# Fitting a nanobody to a KEOPS complex subunit

A lone aspartate stands out on the helix that forms one side of this site, with hydrophobic side chains close by and a set of strands alongside. The target is a KEOPS complex subunit from a Candidatus Bathyarchaeota archaeon, and the binder is a nanobody. All structures and outcomes here were computed, so each verdict reflects a predicted interface rather than an experiment.

Target sequence: MAINRGEACFVMLDTSSKIRIEFSYRDKKTARAIQKSITPDNIDAPDGIHIIVTVDKNKLLLEVDSERSIGSLVSTLDDLLSCIQAAEETLEEI

Starting nanobody: DVQLVESGGGLVQPGGSLRLSCAYSGSLGNAFIMDWYRQAPGKERELVAGILILRLATADSTNYADSVKGRFTISRDSAKNTVYLQMNSLKPEDTAVYYCNAEGYRGGRDYDYWGQGTQVTVSS

Predicted structure:
Amino acid sequence: MAINRGEACFVMLDTSSKIRIEFSYRDKKTARAIQKSITPDNIDAPDGIHIIVTVDKNKLLLEVDSERSIGSLVSTLDDLLSCIQAAEETLEEI
Amino acid sequence: DVQLVESGGGLVQPGGSLRLSCAYSGSLGNAFIMDWYRQAPGKERELVAGILILRLATADSTNYADSVKGRFTISRDSAKNTVYLQMNSLKPEDTAVYYCNAEGYRGGRDYDYWGQGTQVTVSS
Repeated sequence: MAINRGEACFVMLDTSSKIRIEFSYRDKKTARAIQKSITPDNIDAPDGIHIIVTVDKNKLLLEVDSERSIGSLVSTLDDLLSCIQAAEETLEEI
Repeated sequence: DVQLVESGGGLVQPGGSLRLSCAYSGSLGNAFIMDWYRQAPGKERELVAGILILRLATADSTNYADSVKGRFTISRDSAKNTVYLQMNSLKPEDTAVYYCNAEGYRGGRDYDYWGQGTQVTVSS
């Protein structure tokens, strides 16, 4: 079962940082399984960092908005991407 | 336990080009920043270019000092754990020691690693 990596798009605003990452999977069921695997982790984001995870067809859209330091944004992205990586590895074993 | 090793520095004539490499070892995580800094004699170290690396993605976010925009390009090859600085249209003012820097957050701590530097000399 193949899991395809998505393309990232970074949008920098004058007053905030916004990162948008899109992952493409083989079907919607896979994209939703990844979404469910990371949703509880989104709740633990630091104040001032907002994470939105949506699914459209076979695509998972990850949006991260930050009004905090670049270091906090990077840390949050590292945690989130590590969770996605782990979920993808689990689905490949099935 | 992360090591950064710069290479590609040297002597070049004005208008010439060089490509610097920064090979990194060890785990930096899935999101981290790699920067190139430079320090000329008697000057403070200054940021030249930065790249936000997202290991699961194919696009990068980059930024540049105004003095190098349009002439320098930062890029990466994640399969080789290497970041590059392509330097074109070099000027004597670009003469400096160039340093690679990696920063991020893992294991509950910020990290900030530096290479030992590579000399770039632009002279006739």

Numbering runs sequentially along each chain, with no antibody scheme. At the start, the binder's CDR1 lay against the target helix around D78, CDR2 reached between helix and strands, and CDR3 met target S75 and D78. Each step was made on the best design so far, called the working design, and every substitution is in the binder.

## Step 1: N30→S, F32→S, A57→S, G104→V

These four substitutions together scored far below the starting design. In CDR1, N30 had hydrogen-bonded to target S82 and Q85, which a shorter serine might struggle to reach. F32 and CDR3's G104 had only grazed target V74, and CDR2's A57 had no steady contact. The variant could not be placed reliably, and no single substitution can be blamed.

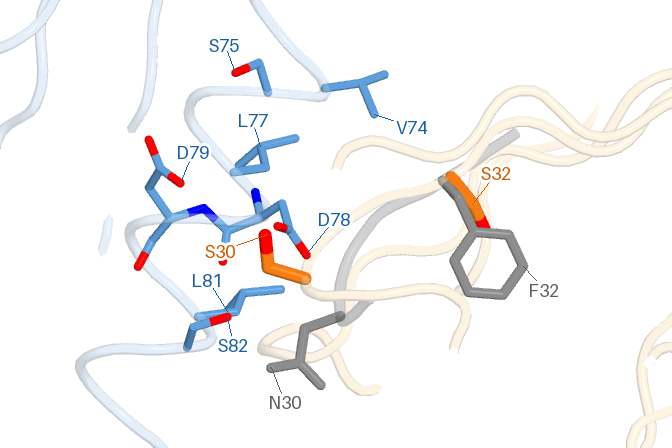
N30→S and F32→S are laid onto the earlier pose near target V74, D78, L81 and S82, with old side chains gray, new ones orange and target residues blue. Only one of the repeated predictions is pictured each time, with dashes for its possible hydrogen bonds; only those that persist from model to model count as bonds in the text.

## Step 2: I33→N

I33→N was predicted to be severely damaging. This CDR1 isoleucine had rested against target I70 and V74, and without it no dependable binding mode emerged. Asparagine is similar in size but polar, and those hydrocarbon side chains probably left its amide without partners.

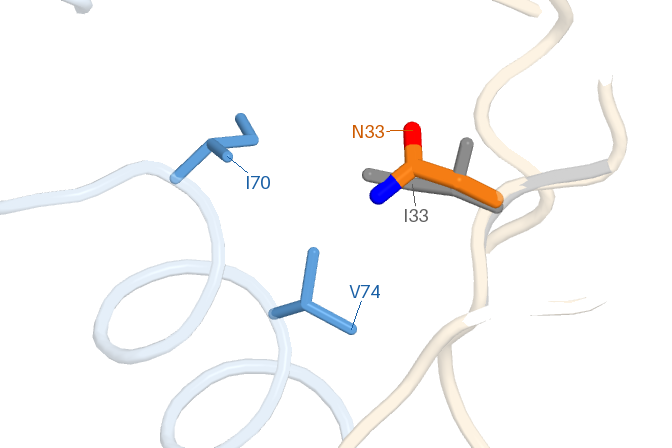
I33→N is overlaid on the earlier pose beside target I70 and V74.

## Step 3: A31→S

With A31→S, the nanobody was predicted to bind much more weakly. CDR1's A31 had sat against target L77 and D78, with its backbone hydrogen-bonded to D78. Adding just one hydroxyl left the complex uncertain, suggesting a spot too tight or too nonpolar for it.

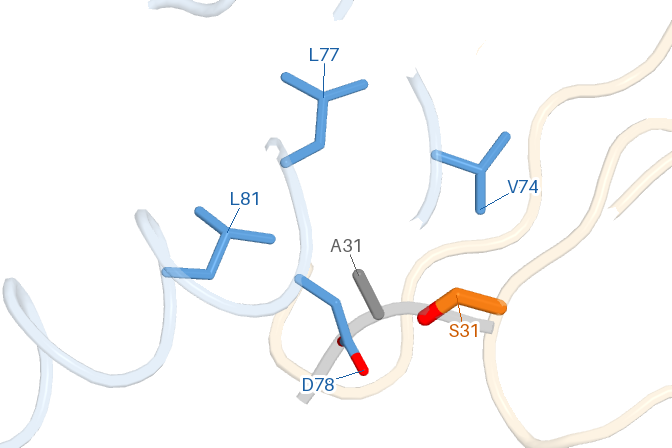
A31→S is shown with target V74, L77, D78 and L81.

## Step 4: L54→I, A57→S

The CDR2 pair L54→I and A57→S scored far below the working design, with no trustworthy placement. L54 had bridged target I21 on a strand and L77 and L81 on the helix. Isoleucine is just as hydrophobic but branches nearer the backbone, so shape may have mattered, though the serine at the noncontacting position 57 could also have contributed.

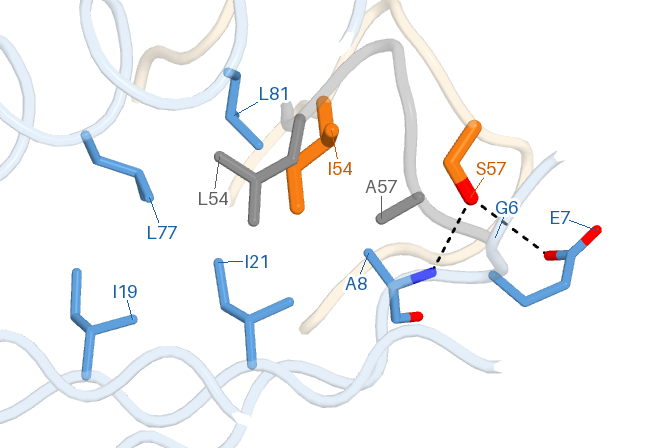
L54→I and A57→S appear among target G6, A8, I21, L77 and L81.

## Step 5: N30→E, Y105→W

Combining N30→E with Y105→W was expected to hurt badly. Glutamate put a negative charge at a position whose backbone had bonded to the acidic target D78, while tryptophan enlarged the CDR3 ring lying on target S75. Repulsion and crowding are both plausible, but the modelled complex was too uncertain to distinguish them.

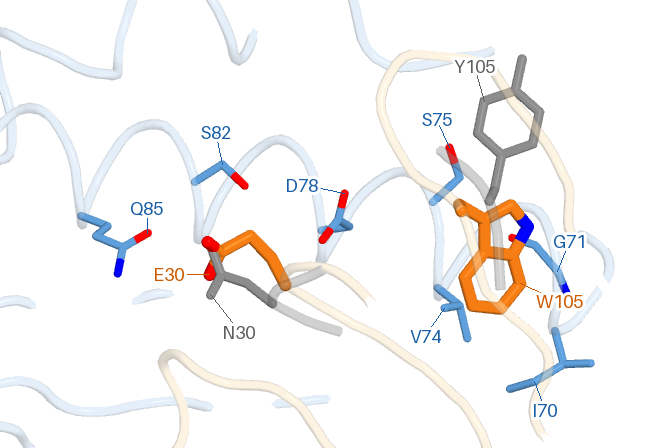
N30→E and Y105→W are superimposed on the earlier pose near target S75, D78, S82 and Q85.

## Step 6: A59→S, G108→R

A59→S with G108→R scored above the working design. In CDR2, A59 had only brushed target A8, whereas S59 hydrogen-bonded to the backbone of target C9. Binder L52 and Y105 also gained contact with target V74. CDR3 position 108 had no steady contact before or after, so the serine is the more obvious explanation, although it was not tested alone. Both substitutions were carried forward.

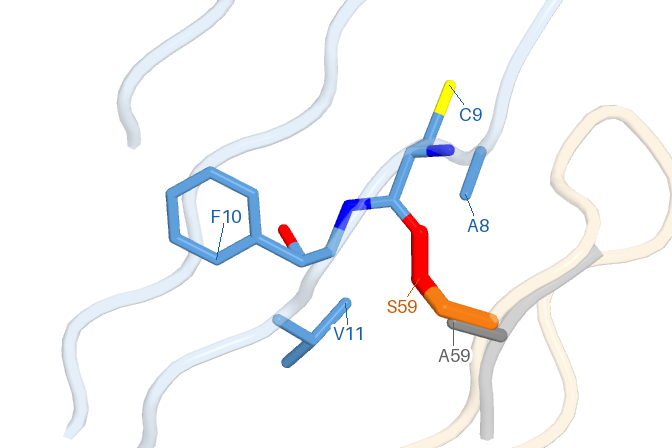
A59→S is shown beside target A8, C9, F10 and V11.

## Step 7: G29→S, I33→L, L54→P, R106→P

This set of four was predicted to be highly damaging, and it yielded no reliable complex. I33 had touched target V74 and L54 had touched I21 and L81, while CDR1's G29 and CDR3's R106 only skimmed D78 in the working design. Prolines restrict the backbone and remove its amide hydrogen, so loop distortion may have compounded the changes in hydrophobic fit.

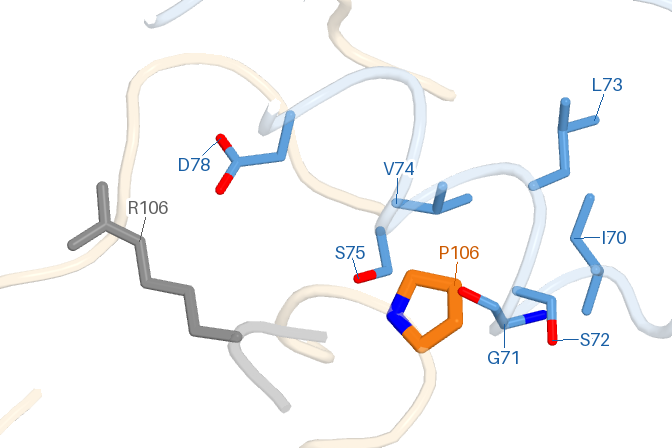
R106→P is laid onto the earlier pose near target G71, V74, S75 and D78.

## Step 8: N30→S

On its own, N30→S scored far below the working design. The asparagine had bonded to target D78 through its backbone, hydrogen-bonded to S82 and Q85, and leaned on L81. The serine variant had no convincing placement, perhaps because so short a side chain covered too little of the helix. This substitution might therefore have been enough to account for step 1.

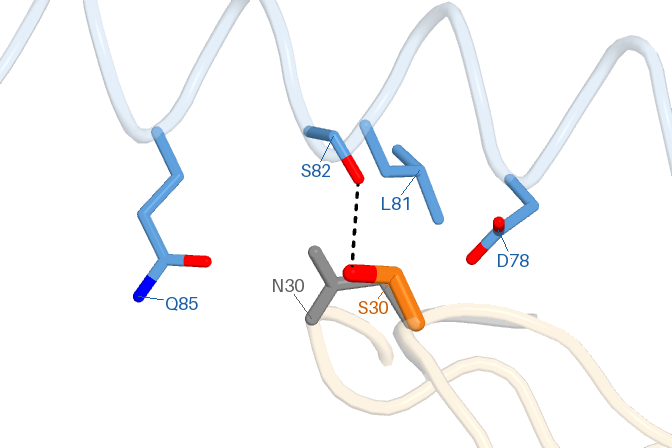
N30→S is shown facing target D78, L81, S82 and Q85.

## Step 9: L54→F, R106→I

The variant carrying L54→F and R106→I was predicted to bind far more weakly. A rigid ring may not have fitted where leucine met target I21 and L81, and isoleucine removed a positive charge near D78. With no credible complex to inspect, the two effects could not be separated.

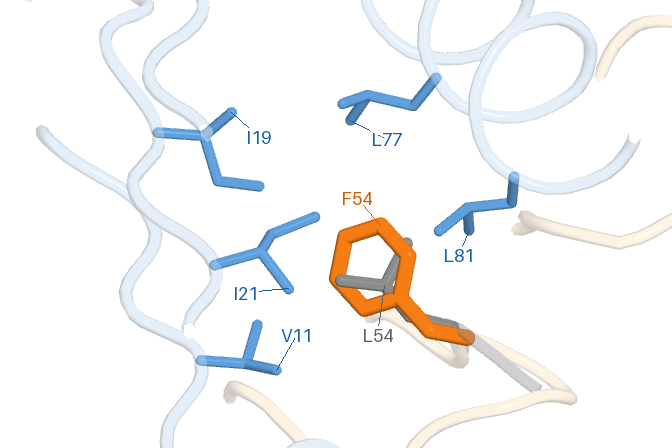
L54→F appears among target I19, I21, L77 and L81.

## Step 10: A57→V

A57→V was predicted to be advantageous. In the working design, A57 had touched target C9, whereas valine lay against G6, E7 and I21. Binder L54 meanwhile exchanged its contact with I21 for one with L77. The two extra methyl groups apparently filled space along the strands, and V57 joined the working design.

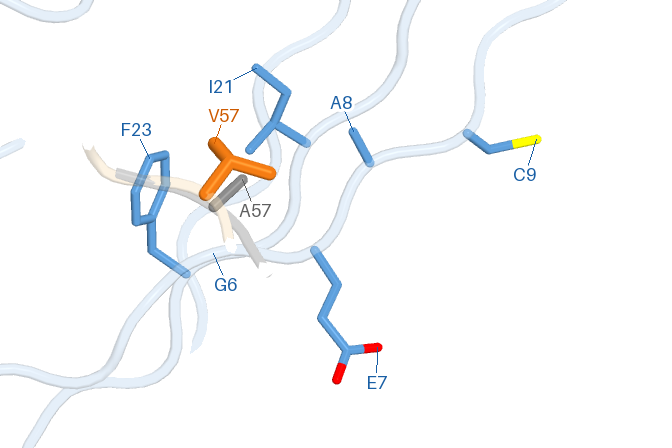
A57→V is shown with target G6, E7, A8, C9 and I21.

## Step 11: N30→V

N30→V scored below the working design. Valine kept the backbone hydrogen bond to target D78 and made close contact with D78, L81 and S82, but it could not reproduce asparagine's hydrogen bonds to S82 and Q85. The added surface contact apparently did not repay that loss here, so N30 stayed.

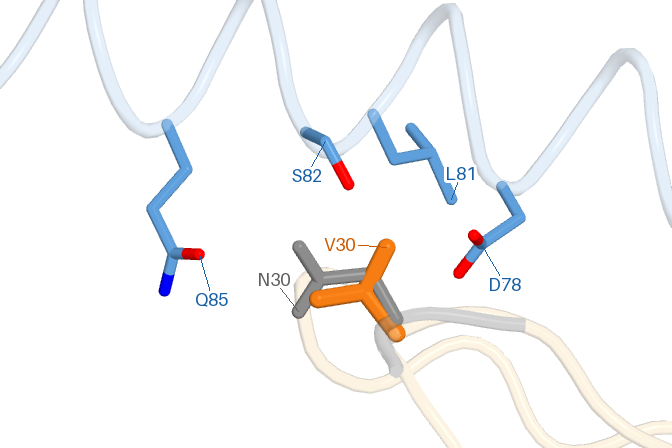
N30→V is drawn against target D78, L81, S82 and Q85.

## Step 12: N30→R, L54→I, V57→S, S59→A

Together these substitutions were expected to hurt greatly, and the binder's position became uncertain. Arginine replaced N30's compact amide at target S82 and Q85, and isoleucine reshaped the side chain touching L77 and L81. V57→S removed nonpolar bulk beside G6, E7 and I21, while S59→A removed the hydroxyl, at a position now bonded to the backbone of A8. Any of these could have mattered.

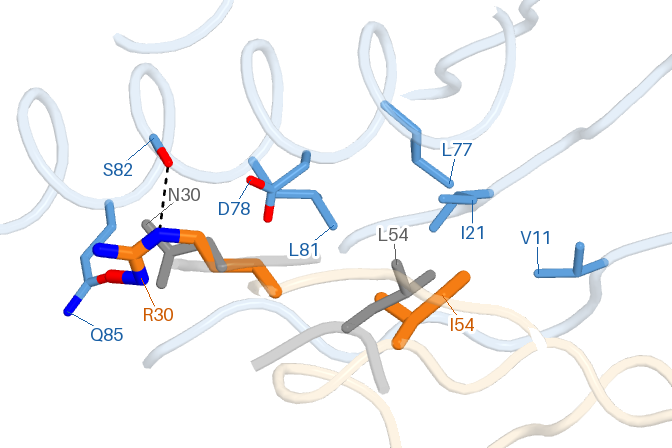
N30→R and L54→I are shown near target I21, L77, D78, L81, S82 and Q85.

## Step 13: G29→Y, A31→V, F32→R, L56→F

These four changes scored far below the working design and gave no dependable pose. G29 and F32 had been marginal contacts, but A31 had sat directly on target L77 and D78. CDR2's L56 had nestled among target F23, L81, I84 and Q85, with a backbone-to-backbone hydrogen bond to G6. Added bulk at 31 or 56 may have caused crowding, though neither change was isolated.

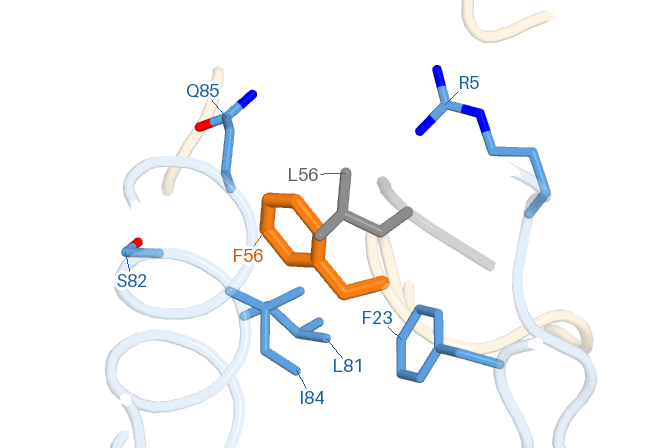
L56→F is overlaid on the earlier pose among target F23, L81, I84 and Q85.

## Step 14: I33→G

I33→G was predicted to weaken binding sharply. Isoleucine had covered target V74, and glycine made no steady contact at all. Together with step 2, this suggests that the position needs a substantial nonpolar side chain.

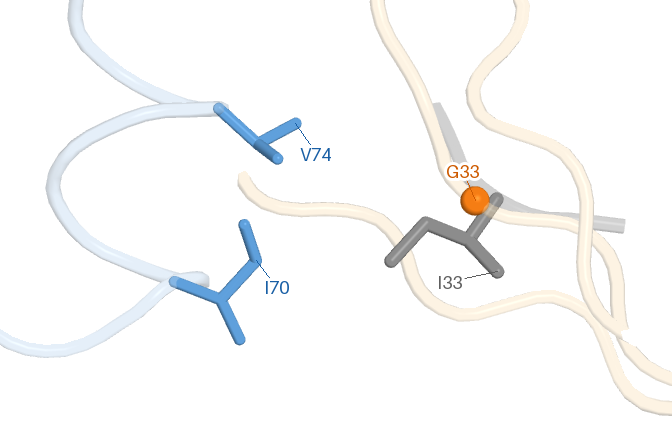
I33→G is shown beside target I70 and V74.

## Step 15: N30→V, R55→L, D110→Y, D112→N

With these four substitutions, the nanobody was predicted to bind more tightly, and all were carried forward. V30 made the same trade as in step 11, giving up hydrogen bonds to target S82 and Q85 for close contact with D78, L81 and S82. In CDR2, R55 had a backbone hydrogen bond to target R5, whereas L55 had no steady contact. Neither did CDR3 positions 110 and 112, before or after.

Binder Y105 also lost its contact with target V74 and its backbone bond to S75, and R106 lost a salt bridge to D78. The contacts therefore do not explain the gain. Since N30→V alone had scored lower, the other three presumably supplied it, perhaps through loop shape or charge.

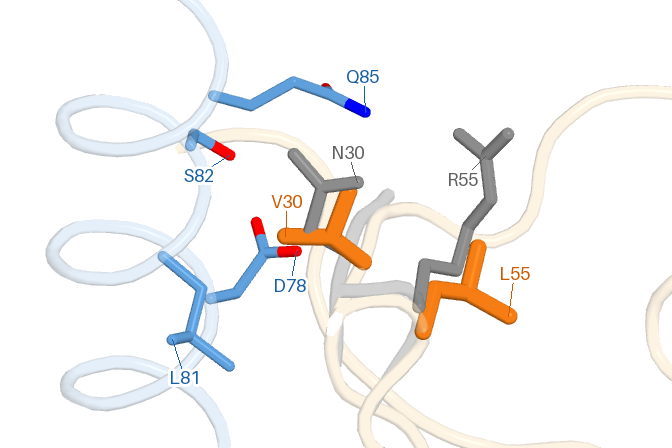
N30→V and R55→L are shown with target D78, L81, S82 and Q85.

## Step 16: F32→L, Y105→F

F32→L plus Y105→F scored far below the working design. Position 32 still just reached target V74, and F105 lay on G71 and S75 as tyrosine had. The visible losses were in CDR2, where L56 gained contact with target R5 but lost its backbone bond to G6, and V57 also lost G6. An indirect shift of that loop is possible, but its cause is unclear.

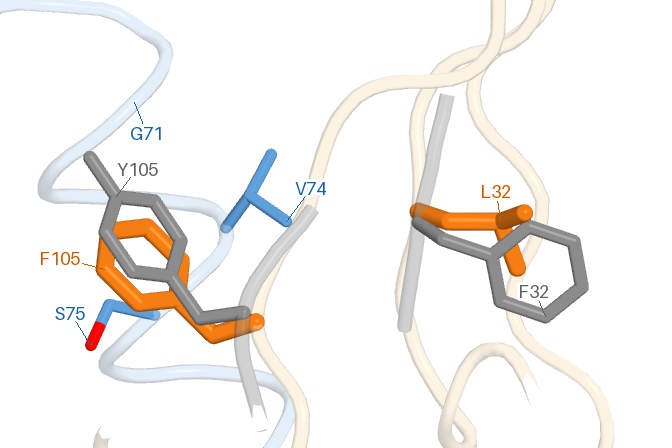
Y105→F and F32→L appear near target G71, V74 and S75.

## Step 17: G29→L, L52→D

G29→L with L52→D was predicted to be very damaging, leaving no reliable placement. CDR2's L52 had lightly touched target F10, M12, I19, V74 and L77, an entirely hydrophobic setting in which a carboxylate would probably be costly. Replacing the flexible G29 near D78 may also have strained CDR1.

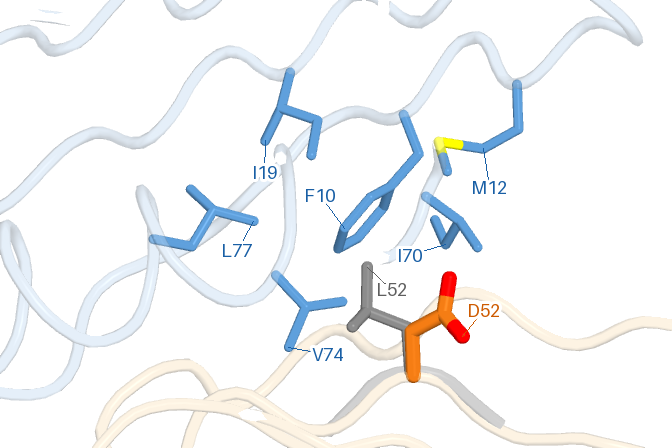
L52→D is laid onto the earlier pose among target F10, M12, I19, V74 and L77.

## Step 18: V30→R, V57→S

The pairing of V30→R and V57→S was expected to hurt severely, and the complex could not be modelled with confidence. V30 had fitted against target D78, L81 and S82, and V57 against G6, E7, A8 and I21. Arginine's potential attraction to D78 evidently did not make up for changing both compact nonpolar contacts.

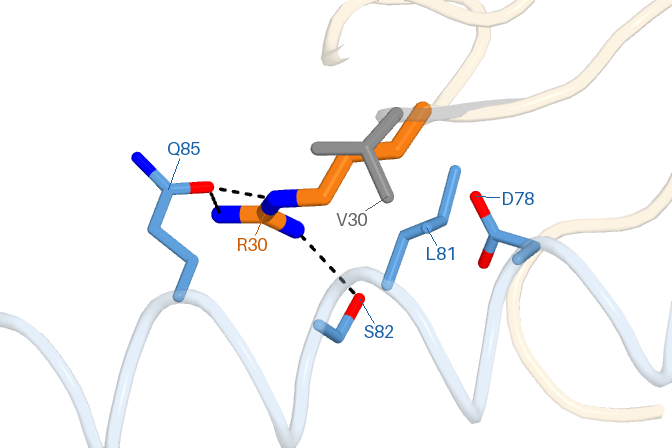
V30→R is shown facing target D78, L81, S82 and Q85.

## The resulting design

The best design was that of step 15, carrying N30→V, R55→L, A57→V, A59→S, G108→R, D110→Y and D112→N. It scored far above the start and had a confidently predicted interface.

Final nanobody: DVQLVESGGGLVQPGGSLRLSCAYSGSLGVAFIMDWYRQAPGKERELVAGILILLLVTSDSTNYADSVKGRFTISRDSAKNTVYLQMNSLKPEDTAVYYCNAEGYRGRRYYNYWGQGTQVTVSS

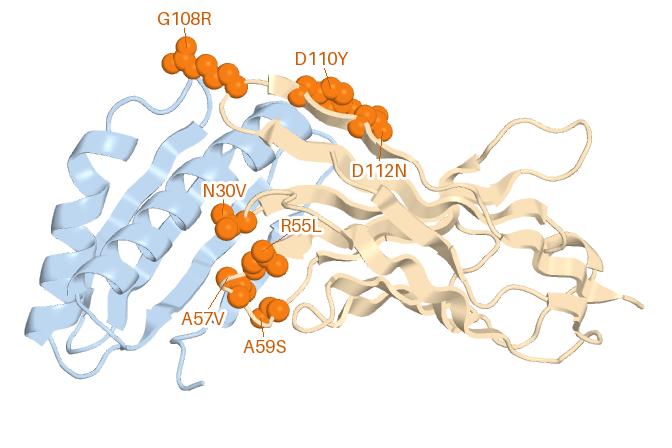
The whole final complex is shown with the target pale blue, the binder pale orange and side chains that differ from the start as orange spheres.

## What this target wants

Along the helix, the predictions favor a closely fitted CDR1. Binder positions 30 and 31 bond to target D78 through their backbones, with alanine preferred at 31 and isoleucine at 33 covering I70 and V74. At 30, asparagine outscored valine in a direct comparison, although valine was accommodated in the best design.

Between helix and strands, the predictions favor aliphatic side chains in CDR2: L54 against target F10, L77 and L81, L56 against F23, L81, I84 and Q85, and V57 against G6 to A8 and I21. Binder L56, T58 and S59 add hydrogen bonds to the target backbone at G6 and A8. Framework S61 on target F10 and CDR3's Y105 on G71 and S75 complete the interface, and the R106 salt bridge was not required.

The clearest things to avoid are serine at 30 or 31 and asparagine or glycine at 33, each predicted to be very damaging alone. Charges at 30 or 52, serine at 57, and replacements for L54, L56 or Y105 also scored poorly, but only in combinations, so those warnings are less certain.